Engineer: The target is the dinitrogenase iron-molybdenum cofactor biosynthesis protein from Coriobacteriia.

Target sequence: MKVAIPSETGEGLTSIRSGHFGHTPWFTLVTIEDGQVTGVESVKNVDHDEVGCGGVIEFAHNLGIDAMICAGMGQPPFMRFTQYGVDIYLEQETPMVGDVVNKFIAGDCTRMVLENACSHHH

Starting nanobody sequence: QVQLVESGGGLVQPGGSLRLSCAASGFTFIIYAMNWVRQPPGKGLEWVSGIRAVGGETTYADSVEGRFTIIRDNDKKMVYLQMTSLKTEDTAVYYCAREGGYSYDQGIEGLSVEGQGTQVTVSS

Predicted complex (target, then binder):
């Protein structure tokens, strides 16, 4: 499976995460097979000021991802990712990409569902 | 819980200087862009300045560029706004805000204002 992690830097697993998927300068793409990381790629995000959050969602979907690990996400972008078949996972404490990926593989990230979208990020 | 505590406001004359501080707690500070917003008397919130979490890239509203400097200290979980050449139109309550609001198509409403703010009054 391929997972995207909004990232402040483009240094793969040693990148610092970004708290907002739309304004993030990078996405770290991690390929996971049988509970192991088999690929890592850093991709520069599109300019949010030019394309808006809708354009960022389209860009992220076109990376061919199955999931995204975010610190937070509102209901409108969550609904659009769900329509694209992209699962959203929430994790708010871990600053390093590699560490949050390990937490995800261990099953310790909360899968976002419609009822949780409003209660965790006001 | 997210907490942002602003301080350093006061009364100054036009042309004066102030340094505002924001103490952050209850969240992983280094993954969030931080901002200052202000509310002039009888008006809505307006964005003043922002700083990226890593690399320190700064942005400013046209009205304050060249006069205000945003600074962050990730070790201390602090954000500062150094204000110089203050004008009467800078009079406002100033708030520290975290990036990470729920609405993806709203500019300033993508910012989380948690504190009581600090009053800046620029008057002769």
């Amino acid at each position: 499976m391929k997972v995207a992690i909004p990232s402040e830097t483009g240094e793969g697993l040693t990148s610092i995460r970004s708290g907002h998927f739309g304004h993030t300068p990078w996405f770290t793409l991690v390929t996971i097979e049988d509970g192991q990381v088999t690929g890592v790629e850093s991709v520069k995000n599109v300019d949010h000021d030019e394309v808006g959050c809708g354009g960022v969602i389209e860009f992220a979907h076109n990376l061919g991802i199955d999931a995204m690990i975010c610190a937070g996400m509102g209901q409108p972008p969550f609904m659009r990712f769900t329509q694209y078949g992209v699962d959203i996972y929430l994790e708010q404490e871990t600053p390093m990409v590699g560490d949050v990926v390990n937490k995800f593989i261990a099953g310790d990230c909360t899968r976002m569902v419609l009822e949780n979208a409003c209660s965790h990020h006001h | 819980q997210v907490q942002l505590v602003e301080s350093g406001g006061g009364l100054v004359q036009p042309g004066g200087s102030l340094r505002l501080s924001c103490a952050a707690s209850g969240f992983t500070f280094i993954i969030y862009a931080m901002n200052w917003v202000r509310q002039p008397p009888g008006k809505g919130l307006e964005w003043v300045s922002g700083i990226r979490a890593v690399g320190g890239e700064t942005t400013y509203a046209d009205s304050v560029e060249g006069r205000f400097t945003i600074i962050r200290d990730n070790d201390k979980k602090m954000v500062y706004l150094q204000m110089t050449s203050l004008k009467t139109e800078d009079t406002a309550v100033y708030y520290c805000a975290r990036e990470g609001g729920y609405s993806y198509d709203q500019g300033i409403e993508g910012l989380s204002v948690e504190g009581q703010g600090t009053q800046v009054t620029v008057s002769s």

Analyst: Every structure and binding effect here is predicted, not measured.

Engineer: Numbering sequentially along each chain, the first round makes the change G101A in the binder's CDR3 loop. What happens?

Analyst: Predicted binding is improved, and this becomes the parent sequence. Gly101 only grazes the target's His20, whereas alanine rests its methyl group against target Gly72. Next door, binder Tyr102 trades packing at Gly74 for Gly72 and gains hydrogen bonds to the target's Gly74 backbone and Gln92. A small side chain may fill a gap and steady the loop.

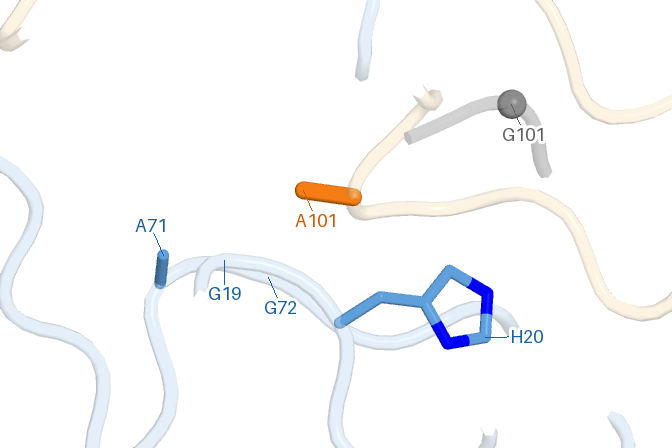
G101A, with the old residue in gray, the new in orange, and target Gly19, His20, Ala71 and Gly72 in blue. The close-ups each come from a single predicted structure, whose polar contacts are dashed; a bond that most other predictions lack is treated as absent in the text.

Engineer: How does R52K in CDR2 fare?

Analyst: It gives a large predicted loss. Binder Arg52 forms a salt bridge with target Glu8, and with lysine the nanobody cannot be placed reliably. Since the positive charge is retained, the site probably depends on arginine's reach or its broad, hydrogen-bonding guanidinium group.

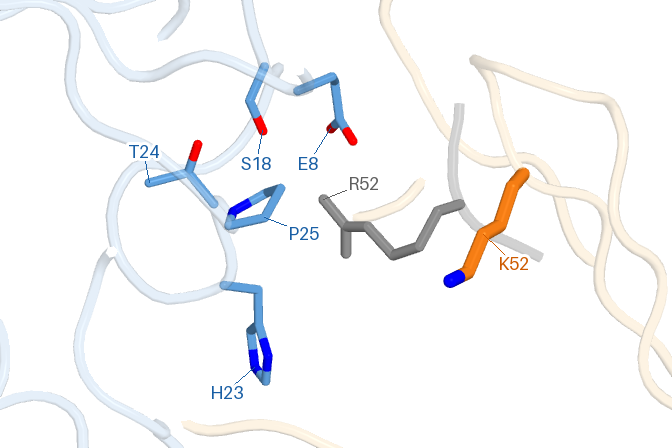
R52K, shown with target Glu8, Ser18, His23, Thr24 and Pro25.

Engineer: What about A53S in CDR2 together with A101S?

Analyst: Computed binding goes up, and both changes enter the parent sequence. Ser101 keeps alanine's contact with target Gly72 and adds a hydrogen bond to the backbone of target Gly19. Ser53 has less contact with target Glu8 than Ala53 does. The new hydrogen bond is a plausible cause, but the effects of the two serines cannot be separated.

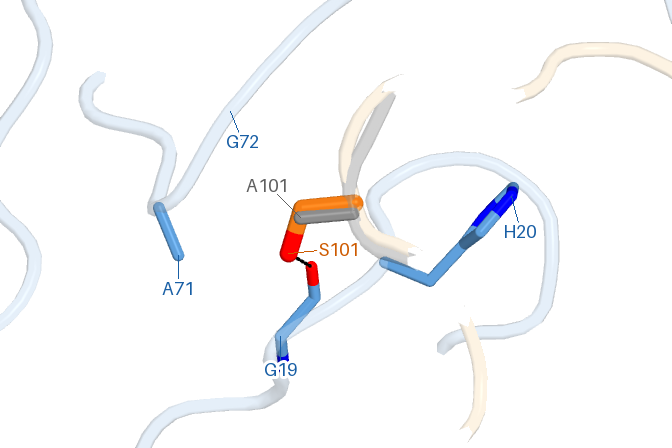
A101S beside target Gly19, His20, Ala71 and Gly72.

Engineer: The next round pairs R52L with Q106T in CDR3. What is the result?

Analyst: Predicted affinity is much lower, so neither is kept. In the parent sequence, Arg52 pairs with target Glu8 and hydrogen-bonds to the His23 backbone, while Gln106 lies against target His48 and hydrogen-bonds to it. The variant has no trustworthy bound arrangement to inspect. Leucine cannot form a salt bridge and threonine may be too short to reach His48, so either could contribute.

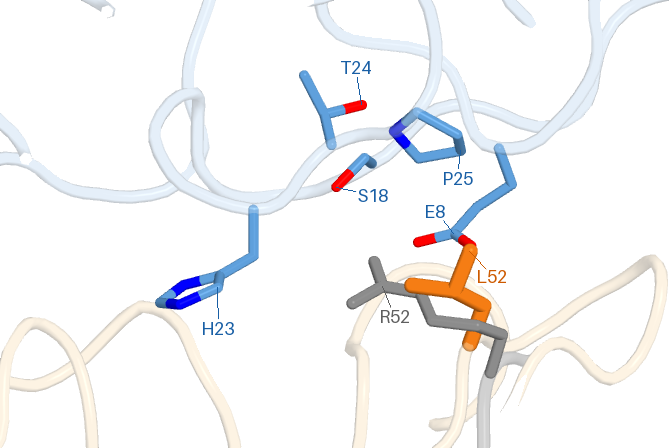
R52L, shown with target Glu8, Ser18, His23, Thr24 and Pro25.

Engineer: And S101L, back in CDR3?

Analyst: Predicted binding is essentially unchanged, and serine stays. Leucine gives up the hydrogen bond to target Gly19 but lies against Gly19, Ala71 and Gly72. Binder Tyr102 gains contact with target Gly74 and loses its bond to Gln92, while binder Ile31 and Glu99 lose packing against Gly19 and His23, respectively. The added nonpolar contact seems to offset the losses.

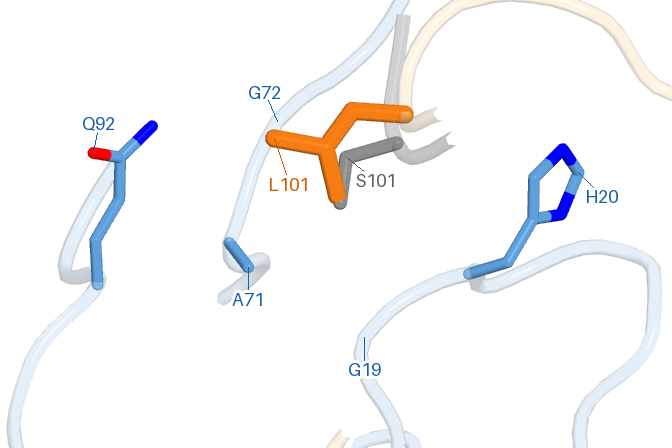
S101L among target Gly19, His20, Ala71, Gly72 and Gln92.

Engineer: What does G100N do, one residue earlier?

Analyst: It brings a predicted gain and joins the parent sequence. Glycine only skims target Gly19 and His20, and asparagine only skims His20, so direct contact explains little. Elsewhere, binder Ser103 gains a hydrogen bond to His20, while Glu99 loses packing against target His23 and Tyr102 its bond to target Gln92. The benefit may be indirect, with a less flexible residue shaping CDR3.

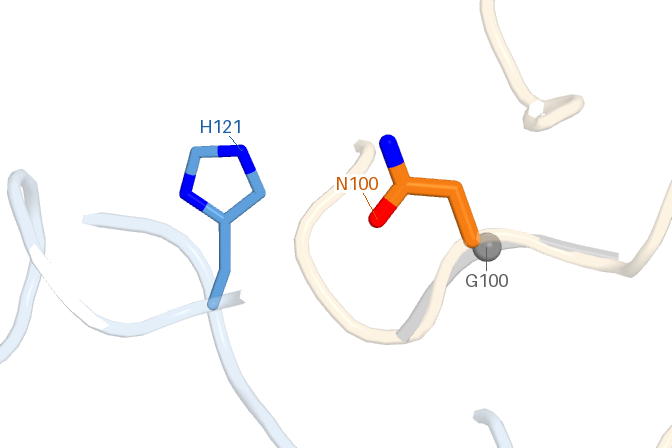
G100N, drawn with target His121.

Engineer: How about N100P at that same position?

Analyst: Computed binding goes down sharply, and Asn100 remains. Proline, too, makes only glancing contact, at target Gly19 and His20. Binder Glu99 regains packing against target His23, and Tyr102 loses it at Gly72. These small shifts hardly explain the drop. Proline's ring restricts the backbone and removes its amide hydrogen, which may not suit this loop.

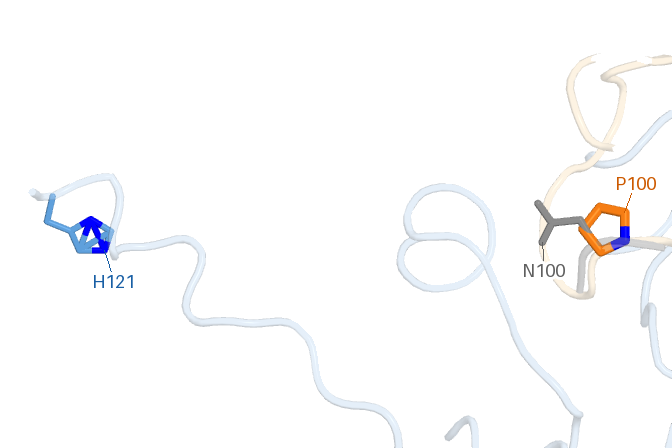
N100P, drawn with target His121.

Engineer: What follows from S101R?

Analyst: The variant is far inferior by the score and is set aside. Arginine still touches target Ala71 and Gly72, and it replaces serine's bond to Gly19 with hydrogen bonds to the Ala71 backbone and Gln92. Binder Ser103 loses a bond to target His20. Leucine is tolerated here, so the trouble may be arginine's greater length or the cost of burying its charge, which new hydrogen bonds need not repay.

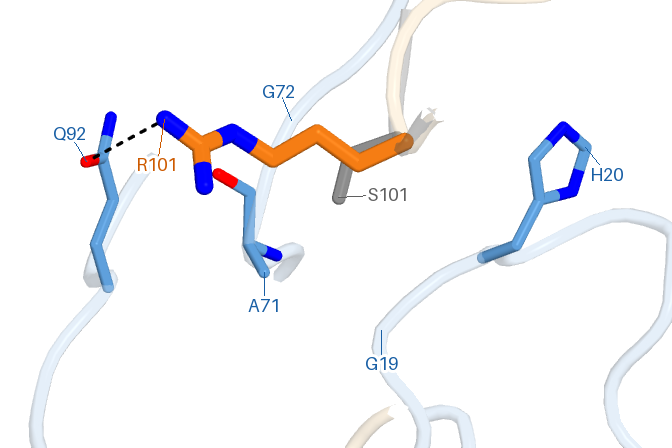
S101R among target Gly19, His20, Ala71, Gly72 and Gln92.

Engineer: How do R52S and Q106K perform as a pair?

Analyst: Predicted binding is greatly reduced, and the parent sequence stands. Ser52 makes no stable target contact, so the salt bridge to Glu8 is gone. Lys106 still lies against target His23 and His48, but exchanges glutamine's hydrogen bonds to His48 and Asp49 for a salt bridge with Asp49. Binder Ser103 again loses a bond to His20. Losing Arg52 is the likely main cause, given R52K, though Lys106 may contribute.

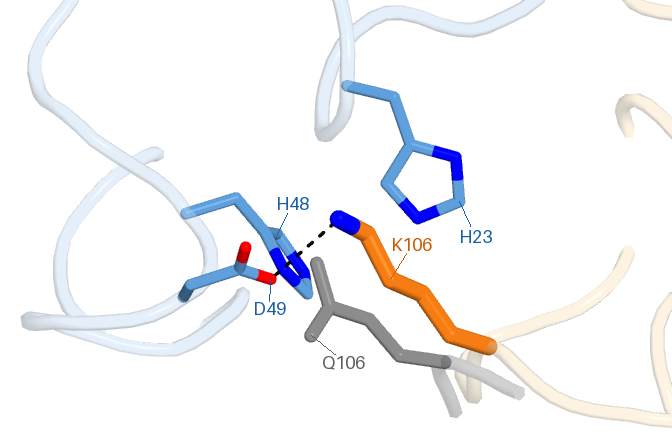
Q106K beside target His23, His48 and Asp49.

Engineer: Y102W puts a larger ring into CDR3. How does it compare?

Analyst: Predicted affinity is about level, so tyrosine is retained. Both residues sit against target Gly72 and Met73. Tryptophan swaps contact with His121 for Leu90 and His120, and adds a main-chain hydrogen bond with Gly74. This patch appears to have room for either aromatic ring without rewarding the extra bulk.

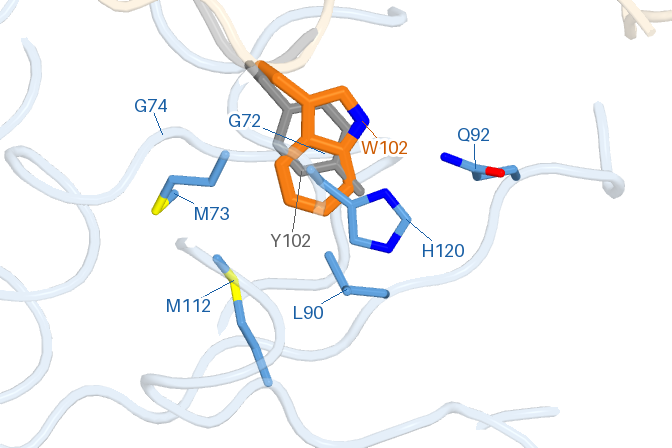
Y102W with target residues including Gly72, Met73, Gly74, Leu90 and His120.

Engineer: Turning to CDR1, what about I31Y?

Analyst: There is a steep predicted loss, and isoleucine stays. Binder Ile31 nestles against target Arg17 and Pro95 while its backbone hydrogen-bonds to that of Gly19. With tyrosine, the binder's placement is too uncertain to assign contacts. The long ring may not fit where the compact, branched side chain does, which could also disturb the backbone pairing.

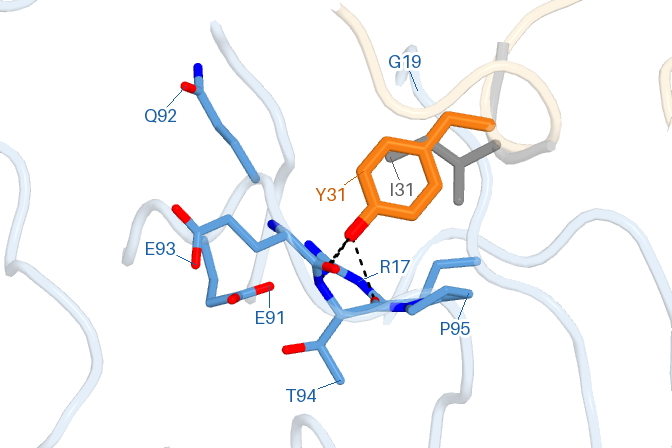
I31Y with target Arg17, Gly19 and the stretch from Glu91 to Pro95.

Engineer: And the neighboring change, Y32F?

Analyst: Computed binding holds roughly steady, leaving the parent sequence as it is. Phenylalanine keeps tyrosine's contact with target Gly19 and also reaches Ala71, while binder Tyr102 gains a backbone hydrogen bond with target Gly74. The ring seems sufficient at position 32, with the hydroxyl adding little.

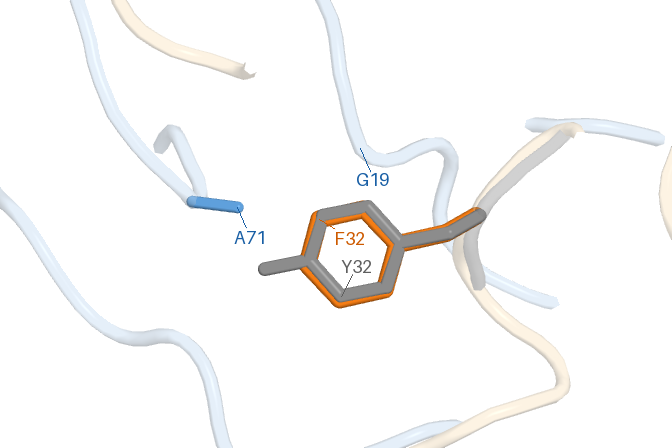
Y32F next to target Gly19 and Ala71.

Engineer: What is the effect of T28N, earlier in CDR1?

Analyst: Predicted affinity is lower, so Thr28 is kept. Both residues hydrogen-bond to the backbone of target Gln92 and Glu93, but only threonine also presses against Glu93 and Pro95. Its branched shape and methyl group probably provide a close fit that asparagine's polar amide lacks.

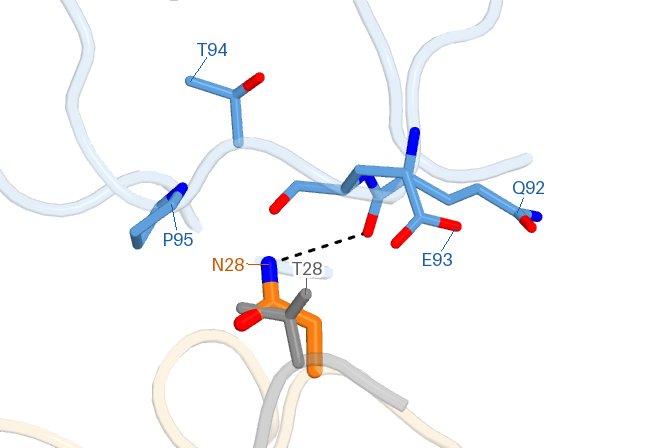
T28N alongside target Gln92, Glu93, Thr94 and Pro95.

Engineer: This round combines N100Y and Y104N in CDR3. How does it turn out?

Analyst: Computed binding goes down a long way, and both changes are dropped. Binder Tyr104 covers target Cys53, Pro76 and Pro77, whereas the small, polar Asn104 finds no lasting contact. Tyr100 touches target Gly72 and makes a backbone hydrogen bond to His20. The binder also shifts: its Ser101 leaves Gly19, Ala71 and Gly72 for target Phe21, and its Glu99 gains packing against His23. Uncovering the nonpolar patch or crowding the loop could each be responsible.

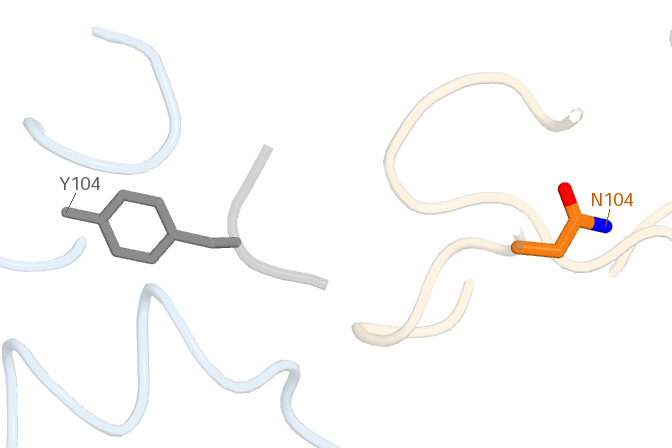
Y104N, with the old binder laid onto the new pose and no target residue near enough to draw.

Engineer: What does Y104I do on its own?

Analyst: Predicted binding is about the same, and Tyr104 stays. Isoleucine holds on to target Cys53 and Pro77, though not Pro76, which suggests that a nonpolar side chain serves here without being aromatic. Binder Ser101 loses contact with target Ala71, and Ser103 loses a hydrogen bond to His20. That bond alone is therefore unlikely to explain the earlier gain or losses that accompany it.

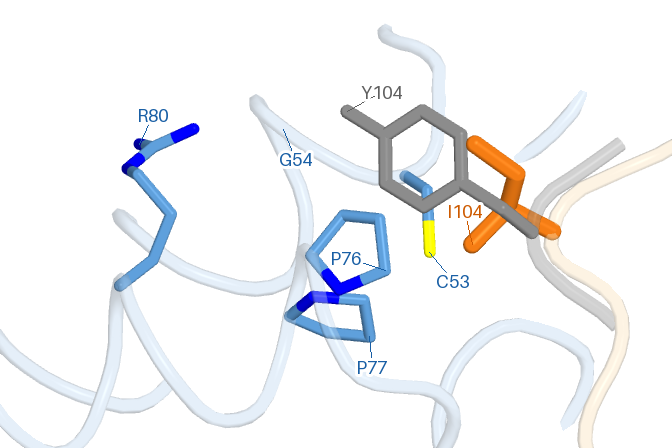
Y104I with target Cys53, Gly54, Pro76, Pro77 and Arg80.

Engineer: What about I30F in CDR1 along with Q106L?

Analyst: The pair produces a large predicted loss and is not carried forward. Phe30 keeps isoleucine's contact with target Ile16 and adds Pro95, while binder Thr28 loses packing against Glu93. Leu106 lies against target His23, His48 and Asp49 but cannot make glutamine's hydrogen bonds to the latter two. Covering polar groups without bonding to them may be costly, as may crowding CDR1, and neither change is tested alone.

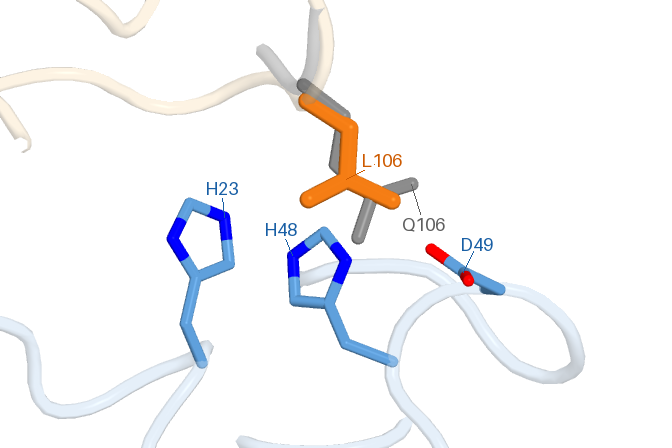
Q106L beside target His23, His48 and Asp49.

Engineer: Which design comes out best overall?

Analyst: The one carrying A53S, G100N and G101S relative to the start, with far higher predicted affinity than the starting nanobody.

Its sequence is: QVQLVESGGGLVQPGGSLRLSCAASGFTFIIYAMNWVRQPPGKGLEWVSGIRSVGGETTYADSVEGRFTIIRDNDKKMVYLQMTSLKTEDTAVYYCARENSYSYDQGIEGLSVEGQGTQVTVSS

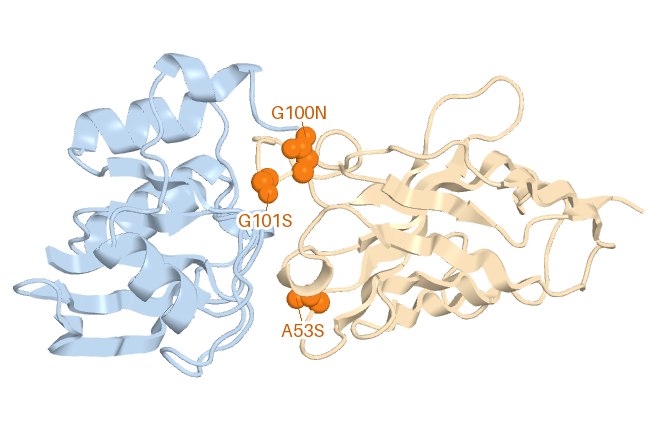
The whole final complex, with the target in pale blue, the binder in pale orange, and the side chains of Ser53, Asn100 and Ser101 as orange spheres.

Engineer: So what does this target want from a binder?

Analyst: The predictions favor arginine at binder position 52, paired with target Glu8, with Val54 nearby against Glu8, Thr9 and Ile16. In CDR1 they favor compact, branched residues at target Pro95: Thr28, which both packs and hydrogen-bonds, and Ile31.

In CDR3, the preference is for asparagine at 100 and an uncharged residue such as serine or leucine at 101, against target Gly19, Ala71 and Gly72. The binder's polar Glu99, Ser103 and Gln106 supply hydrogen bonds around target His20, His23, His48 and Asp49, though their individual worth is untested. There is latitude where the job is packing: tyrosine or phenylalanine at 32, tyrosine or tryptophan at 102, and tyrosine or isoleucine at 104.

The predictions argue against replacing Arg52, even with lysine, and against asparagine at 28, tyrosine at 31, proline at 100 or arginine at 101. Less certainly, since the evidence comes from paired changes, they also disfavor a small polar residue at 104 and giving up glutamine at 106.